Mutating a nanobody against a tetratricopeptide repeat protein from Nitrospirota

Target sequence: MPNPRIEPLKKVLAIDPNDDVAWFGLGKAYMDDGNFEEAAKSLRQCVTVKPTYSAAYFALAQSLQKLNRLDECRTVCATGIDVSTKNGDAMVTKNLETLKLALGS

Starting nanobody, numbered sequentially along the chain: QVQLVESGGGLVQAGGSLRLSCAASGFTSRNLFIHWYRQAPGKEREWVAAILIYRGFTHYADSVKGRFTISRDNAKNTVYLQMNSLKPEDTAVYYCNVESIFSSSDDPSYWGQGTQVTVSS

The predicted pose of the binder on its target:
């Protein structure tokens, strides 16, 4: 059975495509289903409507890593580290730095 | 701490109606889904319906769509499941469950103790 959170969240976004919380939730629900392509799309919308959404950069980077889209993943990590550092979100910063190092040469 | 208490179960004849309640406490956010699940003896637990608390949007299993309605009362922190046109196959223990809209499958969620619904033919 598909994650039952997906359909209600899609209904929110059909009415209000600027709802960053709903984009993030949808991305997480797609990750839970292993649908990393749709997760990345949703999480990109999340950071598009709310560029300061620290947690979304980490979730997006994880999804891109699962898709083996590593150049995009590196870019998202760099942006997310800057954003989360400015927000004082130290755990997100640490998680992004760890992921970025794992991607290195 | 999060607590969920179901009530409203009982015995009803086929074609009848029941309304279940899920009283919820201890939430610090409205970024939540509340679900109803049911489990008949000898069967796996089955998802029935969900409501997104902060927006009120809903989703239903095909087997109950058009007969069951999930709703919320934000003032009472209570979610309801209105069950109409009940069938013997709706007989089960009904559980409410809460999770964050941001949950992964490994994150904890909270379950009530369940309420028995018995539909006689």
């Amino acid at each position: 059975m598909p994650n039952p959170r997906i359909e209600p969240l899609k209904k929110v976004l059909a009415i209000d495509p600027n709802d960053d919380v709903a984009w993030f939730g949808l991305g997480k629900a797609y990750m839970d289903d292993g649908n990393f392509e749709e997760a990345a799309k949703s999480l990109r919308q999340c950071v598009t409507v709310k560029p300061t959404y620290s947690a979304a950069y980490f979730a997006l980077a994880q999804s891109l890593q699962k898709l083996n889209r590593l150049d995009e993943c590196r870019t998202v990590c760099a942006t997310g580290i800057d954003v989360s550092t400015k927000n004082g979100d130290a755990m997100v910063t640490k998680n992004l730095e760890t992921l970025k190092l794992a991607l290195g040469s | 701490q999060v607590q969920l208490v179901e009530s409203g179960g009982g015995l009803v004849q086929a074609g009848g109606s029941l309304r279940l309640s899920c009283a919820a406490s201890g939430f610090t956010s409205r970024n939540l889904f509340i679900h109803w699940y049911r489990q008949a003896p000898g069967k796996e637990r089955e998802w029935v319906a969900a409501i997104l608390i902060y927006r009120g949007f809903t989703h239903y299993a095909d087997s109950v769509k058009g007969r069951f309605t999930i709703s919320r009362d934000n003032a009472k922190n209570t979610v309801y499941l209105q069950m109409n046109s009940l069938k013997p196959e709706d007989t089960a223990v009904y559980y409410c469950n809460v999770e964050s809209i941001f949950s992964s499958s490994d994150d904890p969620s909270y379950w009530g103790q369940g309420t028995q619904v018995t539909v006689s033919s």

Nothing here was tested in the laboratory: all structures and effects on binding are computed predictions.

Round 1. The nanobody's Thr58, in CDR2, was mutated to Ile and its Ser103, in CDR3, to Trp. Predicted affinity decreased sharply. Both positions kept their backbone hydrogen bonds, to the target's Lys11 and Arg5 respectively, and the tryptophan added contact with Arg5. However, the nanobody's Ile101 and Ser105 lost their backbone hydrogen bonds to the target's Arg5 and Asp32. The bulky indole may have displaced the loop, although Ile58 could share the blame.

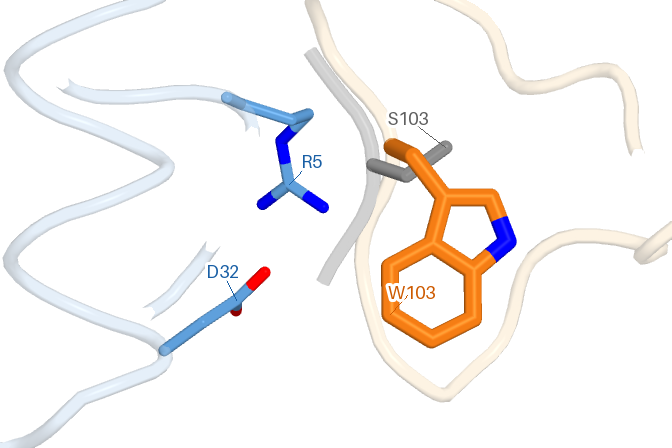
Ser103 to Trp near the target's Arg5 and Asp32, with the old side chain gray, the new one orange and target residues blue. These views use one predicted model apiece and draw its polar contacts as dashes; a bond that most other predictions lack is treated as absent in the text.

Round 2. Phe57 to Arg in CDR2 was paired with Ser100 to Asn in CDR3. The calculation strongly disfavored the pair and could not place the nanobody reliably. Phe57 had rested against the target's Pro8, Lys11, Val12 and Ile15, while the Ser100 backbone had bonded to its Arg5. A positive charge seems ill suited to a largely nonpolar patch bordered by lysine, but the two effects could not be separated.

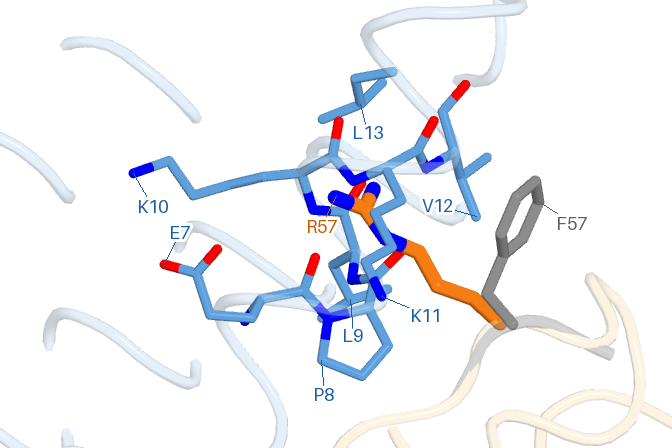
Phe57 to Arg, overlaid on the earlier design's pose, beside target residues Glu7 to Leu13.

Round 3. Ile101 in CDR3 was changed to Leu, and predicted affinity decreased. Leucine reached the target's Leu9 and Gly25 but gave up the backbone hydrogen bond to its Arg5. Isoleucine branches at the beta carbon, which restricts the backbone, so moving the branch outward may have loosened the conformation needed for that bond. The starting design remained the best design so far.

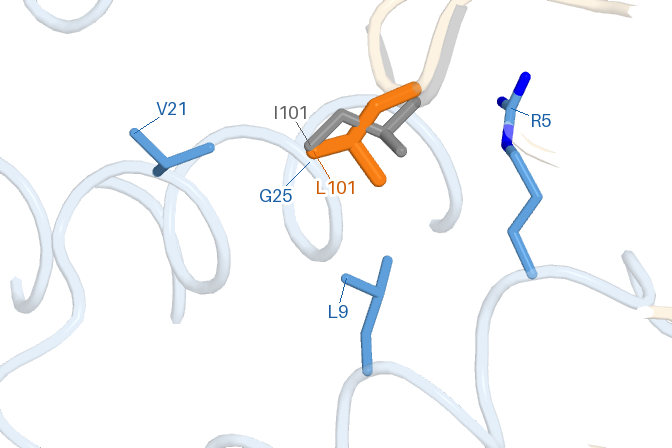
Ile101 to Leu with the target's Arg5, Leu9, Val21 and Gly25.

Round 4. Phe33 to Leu in CDR1, together with Phe102 to Tyr in CDR3, was heavily disfavored by the calculation. No dependable binding arrangement emerged. Phe33 had covered the target's Arg5, Pro8 and Leu9, and Phe102 its Val21, Phe24 and Gly25. Shrinking one side chain and adding a polar hydroxyl to the other could each have weakened a hydrophobic contact.

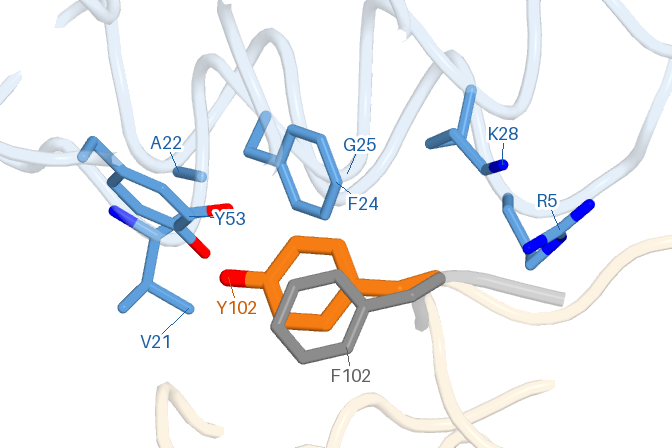
Phe102 to Tyr, superimposed on the earlier pose, near the target's Val21, Phe24 and Gly25.

Round 5. Phe57 was mutated to Leu. Predicted affinity increased, and this became the best design so far. Leucine kept contact with the target's Pro8, Lys11 and Val12 but no longer reached Ile15. Meanwhile the nanobody's Arg55 settled against the target's Asp16, and its His59 gained contact and a hydrogen bond with the target's Lys11. A smaller side chain that was still hydrophobic probably let its neighbors fit more closely.

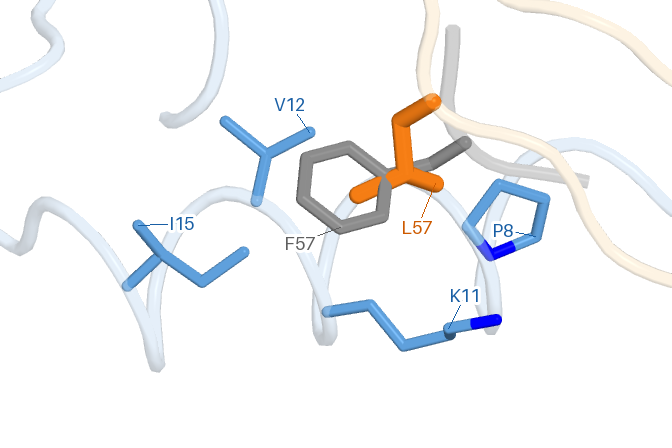
Phe57 to Leu among the target's Pro8, Lys11, Val12 and Ile15.

Round 6. Two CDR3 mutations, Ile101 to Val and Asp106 to Gly, were added to the Leu57 design. The calculation favored them, and both were carried forward. Valine, beta-branched like isoleucine, preserved the backbone hydrogen bond to the target's Arg5. Position 106 had no lasting contact before or after, but the nanobody's Ser104 gained a hydrogen bond to the target's Lys28. Either the trimmed side chain or the flexible glycine might have helped the loop settle.

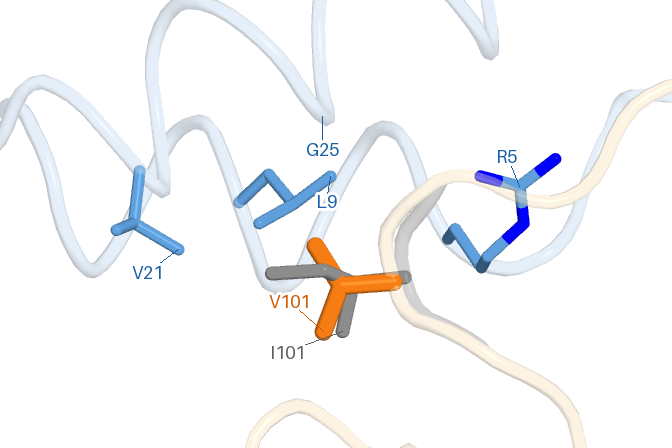
Ile101 to Val with the target's Arg5, Leu9, Val21 and Gly25.

Round 7. His59 to Asn, in CDR2, lowered predicted affinity and was set aside. Asparagine stayed against the target's Glu7 and Pro8 and formed a hydrogen bond to its Pro4 backbone, but lost hold of Lys11. The nanobody's Arg55 also lost its close fit against the target's Asp16. These were the interactions gained in round 5, which suggests that the larger histidine helped to seat CDR2.

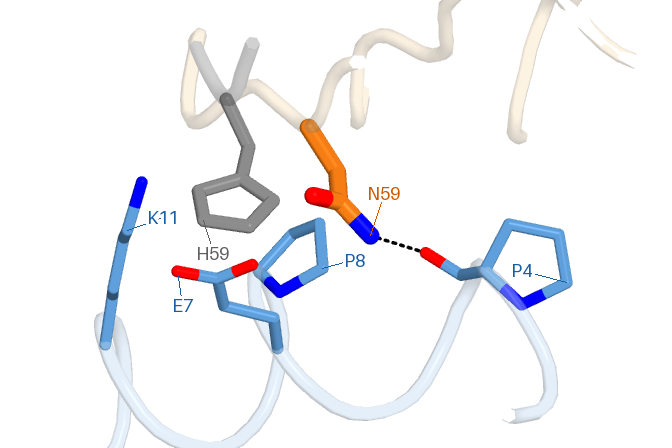
His59 to Asn beside the target's Pro4, Glu7, Pro8 and Lys11.

Round 8. Ser103 to Ala and Ser105 to Pro were tried together in CDR3. Predicted affinity was essentially unchanged, and the pair was not adopted. Alanine retained the backbone hydrogen bond to the target's Arg5. Proline, which has neither a hydroxyl nor a backbone NH, replaced serine's hydrogen bonds to the target's Asp32 with simple contact, so those bonds appeared dispensable in this setting.

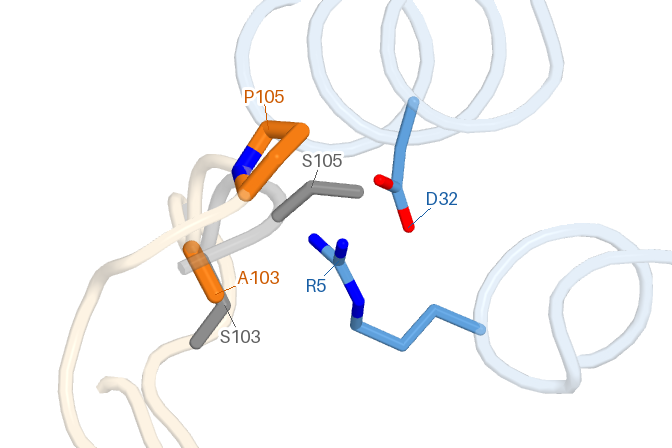
Ser103 to Ala and Ser105 to Pro with the target's Arg5 and Asp32.

Round 9. With Tyr54 to Ile in CDR2 and Ser103 to Gly in CDR3, predicted affinity fell steeply. The modelled complex was too uncertain to read new contacts from. Tyr54 had hydrogen bonded to the target's Asp19 and lain against Asp19 and Val21, a mixed polar and nonpolar role that isoleucine cannot fill. Glycine may also have loosened the backbone that bonded to the target's Arg5.

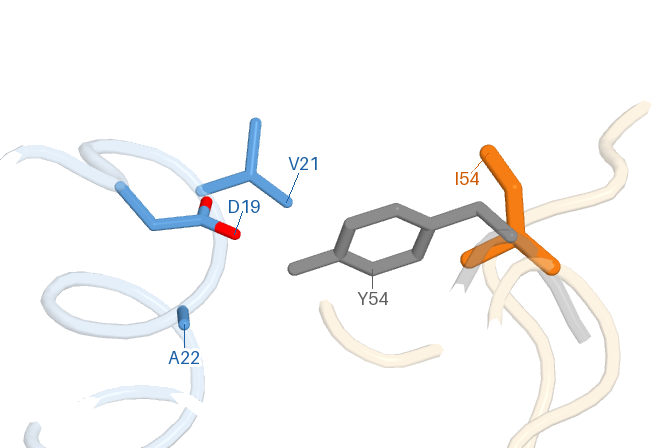
Tyr54 to Ile near the target's Asp19, Val21 and Ala22.

Round 10. Asn31 in CDR1 became Phe and Ser105 became His. The calculation showed no clear preference, and neither mutation was kept. Phenylalanine turned a glancing contact with the target's Val21 into a fuller one, while histidine held the target's Asp32 through the backbone alone. The nanobody's Phe102 lost contact with the target's Gly25, so gains and losses may have canceled.

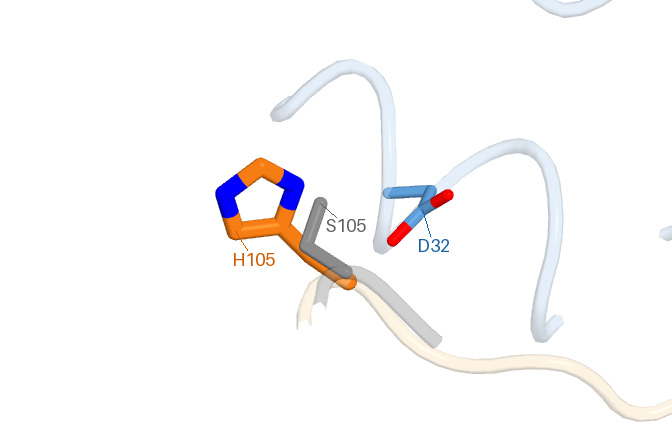
Ser105 to His next to the target's Asp32.

Round 11. Ser103 to Ala, this time alone, left predicted affinity about where it was. The hydrogen bond to the target's Arg5 came from the backbone and survived, indicating that the serine hydroxyl contributed little. The round 6 design remained the best design so far.

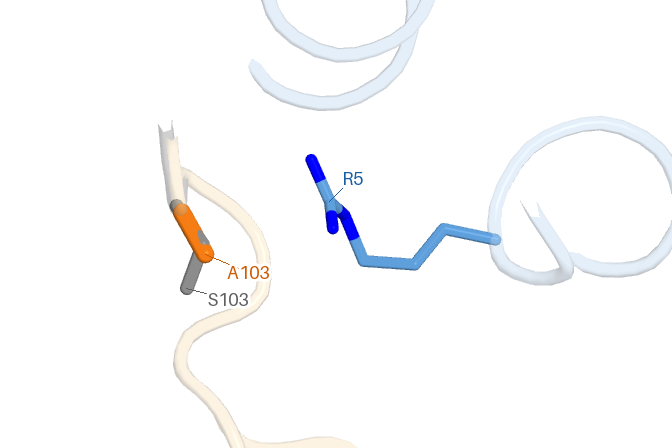
Ser103 to Ala beside the target's Arg5.

Round 12. Phe33 to Leu was combined with Arg55 to His in CDR2. This variant was strongly disfavored, and its position on the target was unresolved. Arg55 had formed salt bridges with the target's Asp16 and Asp19 and leaned on its Val12. Histidine is shorter and mostly uncharged at neutral pH, making it an unlikely substitute. The loss of the Phe33 ring over the target's Arg5, Pro8 and Leu9 may also have mattered.

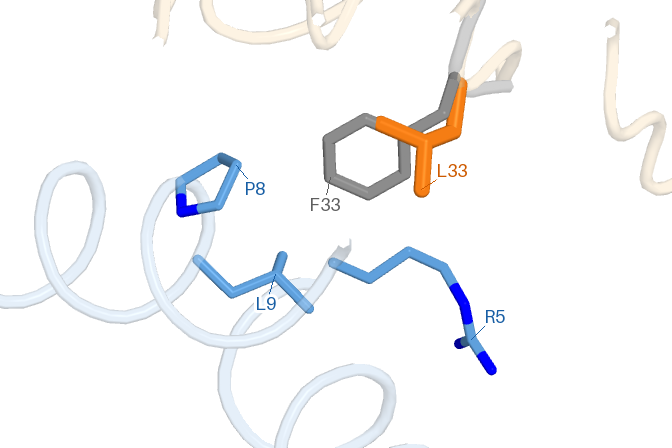
Phe33 to Leu, overlaid on the earlier pose, with the target's Arg5, Pro8 and Leu9.

Round 13. Tyr54 to Asn and Phe102 to Tyr together produced a large decrease in predicted affinity. The short asparagine made no sustained contact, abandoning the target's Asp19 and Val21, while Tyr102 kept the target's Val21 and Phe24 but lost Gly25. The disturbance extended along CDR2: Arg55 lost its close fit to the target's Asp16, Leu57 its contact with Pro8, and His59 its hydrogen bond to Lys11. Tyr54 may therefore have helped position the whole loop.

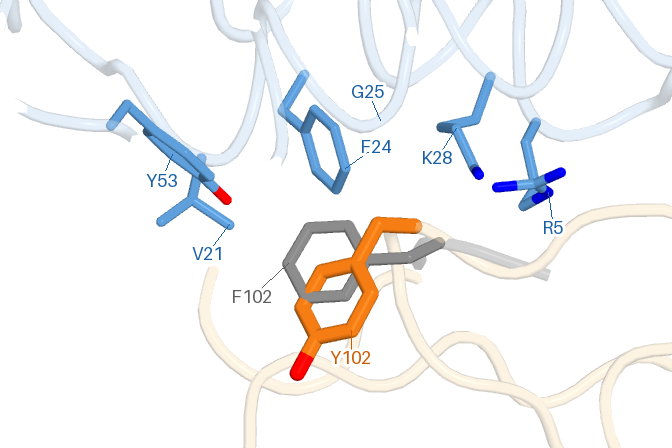
Phe102 to Tyr among target residues including Val21, Phe24 and Gly25.

Round 14. Gly56 to Asp in CDR2 was introduced along with Ser103 to Ala. The pair was favored by the calculation and joined the best design so far. Ala103 again kept the backbone hydrogen bond to the target's Arg5. Because that mutation alone had been neutral in round 11, Asp56 was the likely source of the gain. Neither glycine nor aspartate touched the target consistently, so the contacts did not explain it, though an effect on loop shape is possible.

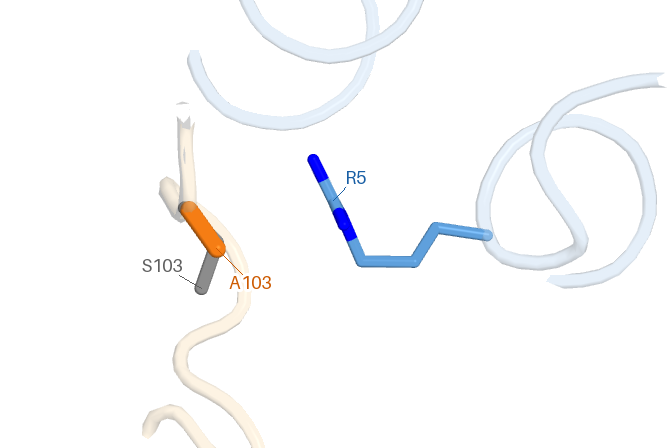
Ser103 to Ala with the target's Arg5.

Round 15. Tyr54 was mutated to Arg and Leu57 to Ile. Predicted affinity decreased. Arginine formed a salt bridge with the target's Asp19 and still met Val21, but lacked the hydrogen bond that Tyr54 by now made to the target's Ala22 backbone. Isoleucine touched the same residues as leucine. Elsewhere, the nanobody's Arg55 and Phe102 lost their close contacts with the target's Asp16 and Gly25, respectively. The new charge pair was evidently not enough to compensate.

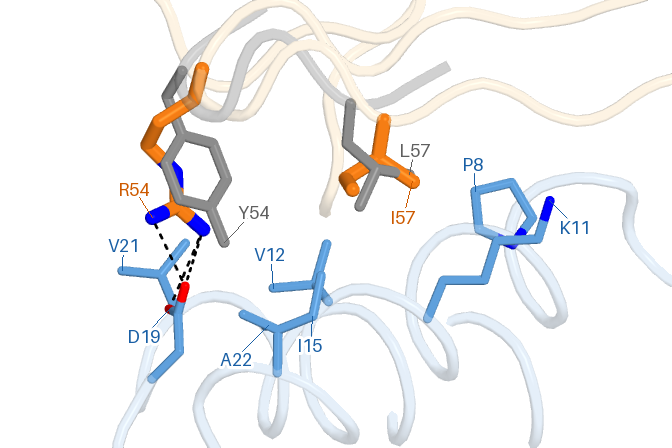
Leu57 to Ile and Tyr54 to Arg with target residues including Pro8, Val12, Asp19 and Ala22.

Round 16. Phe102 to Tyr and Ala103 to Leu were markedly disfavored by the calculation. Tyr102 touched only the target's Phe24, losing Val21 and Gly25. Leu103 kept the backbone hydrogen bond to the target's Arg5, but the nanobody's Glu99 no longer nestled against that arginine, nor its His59 against the target's Lys11. Every variant with Tyr102 had fared poorly, hinting that the hydroxyl did not suit this nonpolar patch, although it was never tested alone.

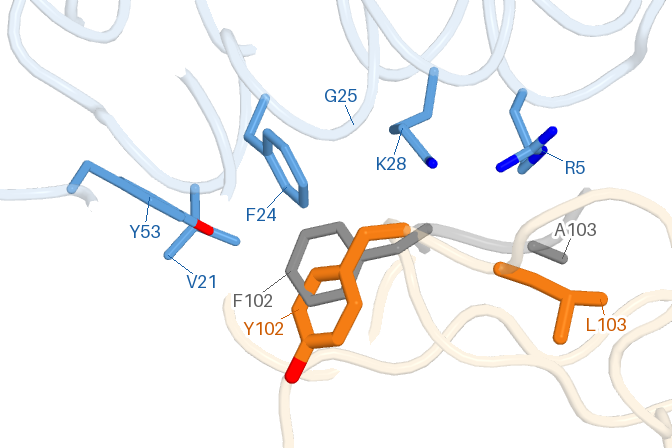
Phe102 to Tyr and Ala103 to Leu near the target's Arg5, Val21, Phe24 and Gly25.

Round 17. Val101 to Trp caused predicted affinity to drop sharply. Valine had supported a backbone hydrogen bond to the target's Arg5, whereas the tryptophan variant could not be placed with confidence. The indole was probably too large for the space near the target's Leu9 and Gly25. Like leucine in round 3, it also lacked beta branching.

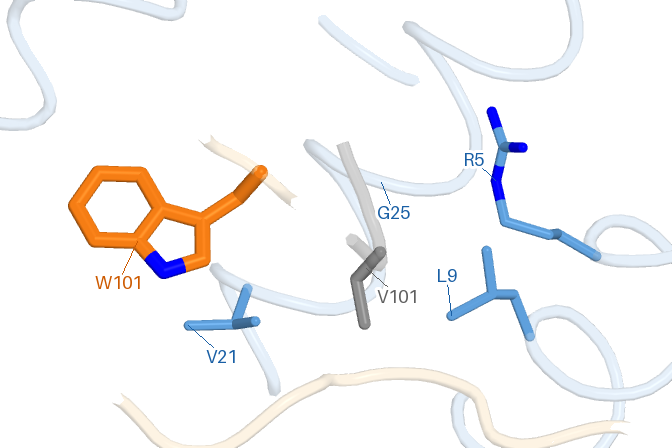
Val101 to Trp, superimposed on the earlier pose, with the target's Arg5, Leu9, Val21 and Gly25.

Round 18. Leu52 in CDR2 and Ser104 in CDR3 were both changed to Tyr. The calculation strongly disfavored the result and gave no trustworthy complex. In the best design so far, Leu52 only grazed the target's Leu9 and Val12, and Ser104 its Lys28 and Asp32. Light contact need not mean spare room, and either ring may have crowded the interface.

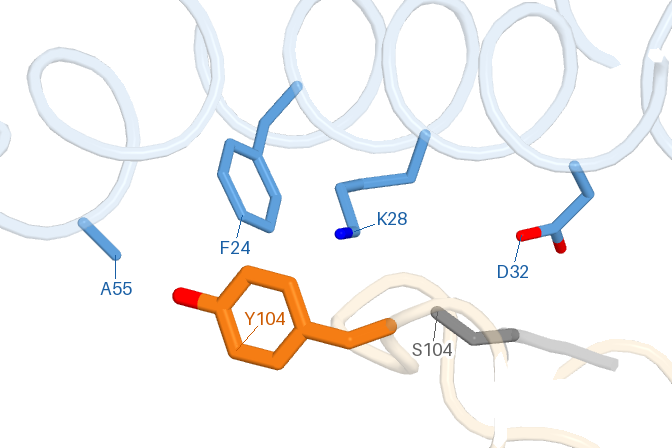
Ser104 to Tyr near the target's Phe24, Lys28, Asp32 and Ala55.

Round 19. Tyr54 to Arg was paired with Leu57 to Phe, and predicted affinity decreased greatly. Arg54 again formed a salt bridge with the target's Asp19. Phe57 regained the target's Ile15 but lost Pro8, while the nanobody's Thr58 lost its backbone hydrogen bond to the target's Lys11 and Arg55 its close fit to Asp16. This variant differed from the less disfavored one of round 15 only at position 57, again suggesting that a smaller aliphatic side chain fitted better there.

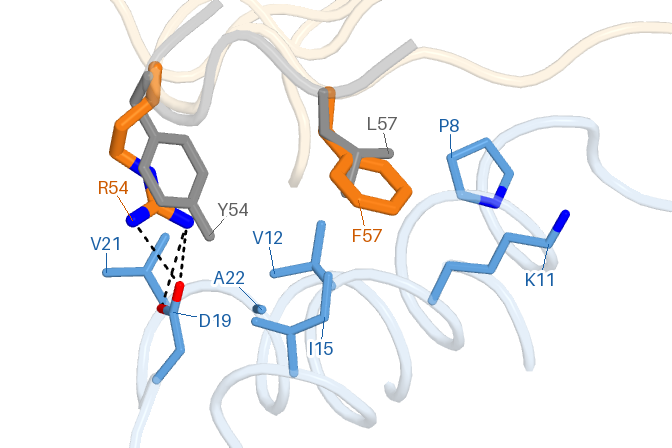
Leu57 to Phe and Tyr54 to Arg with target residues including Pro8, Lys11, Ile15 and Asp19.

The best design overall came from round 14 and carried Gly56 to Asp, Phe57 to Leu, Ile101 to Val, Ser103 to Ala and Asp106 to Gly. Its predicted affinity was far higher than that of the starting nanobody, and its interface was modelled with confidence.

Final sequence: QVQLVESGGGLVQAGGSLRLSCAASGFTSRNLFIHWYRQAPGKEREWVAAILIYRDLTHYADSVKGRFTISRDNAKNTVYLQMNSLKPEDTAVYYCNVESVFASSGDPSYWGQGTQVTVSS

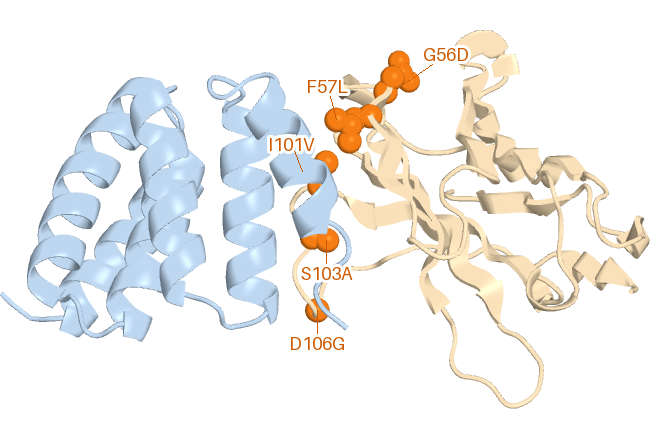
The final complex, with the target pale blue, the nanobody pale orange and the side chains that differ from the start as orange spheres.

The predictions favored a binder that surrounded the target's Arg5, with a salt bridge from Glu99 and backbone hydrogen bonds from positions 101 and 103. Position 101 did best with a compact, beta-branched residue, and 103 with alanine or serine. On the nonpolar surfaces, the preferred design kept Phe33 over the target's Pro8 and Leu9 and Phe102 over its Val21, Phe24 and Gly25, though neither was mutated alone. His35 and the framework residue Trp47, both untested, covered the target's Pro4.

In CDR2, the calculations favored leucine at 57 against the target's Pro8, Lys11 and Val12, and histidine at 59 to join the Thr58 backbone in holding Lys11. The target's acidic loop was best served, among the variants tried, by Arg55 bridging Asp16 and Asp19 and by Tyr54 offering both a ring and a hydroxyl. Asp56 appeared to help indirectly, and position 105 tolerated substitution. The predictions argued against tryptophan or leucine at 101 and, less certainly because mutations came in pairs, against bulk at 52, 103 or 104, a hydroxyl at 102, a positive charge at 57, or replacing Phe33, Tyr54 or Arg55. New contacts generally did not pay when they cost the existing hold on the target's Arg5 or Lys11.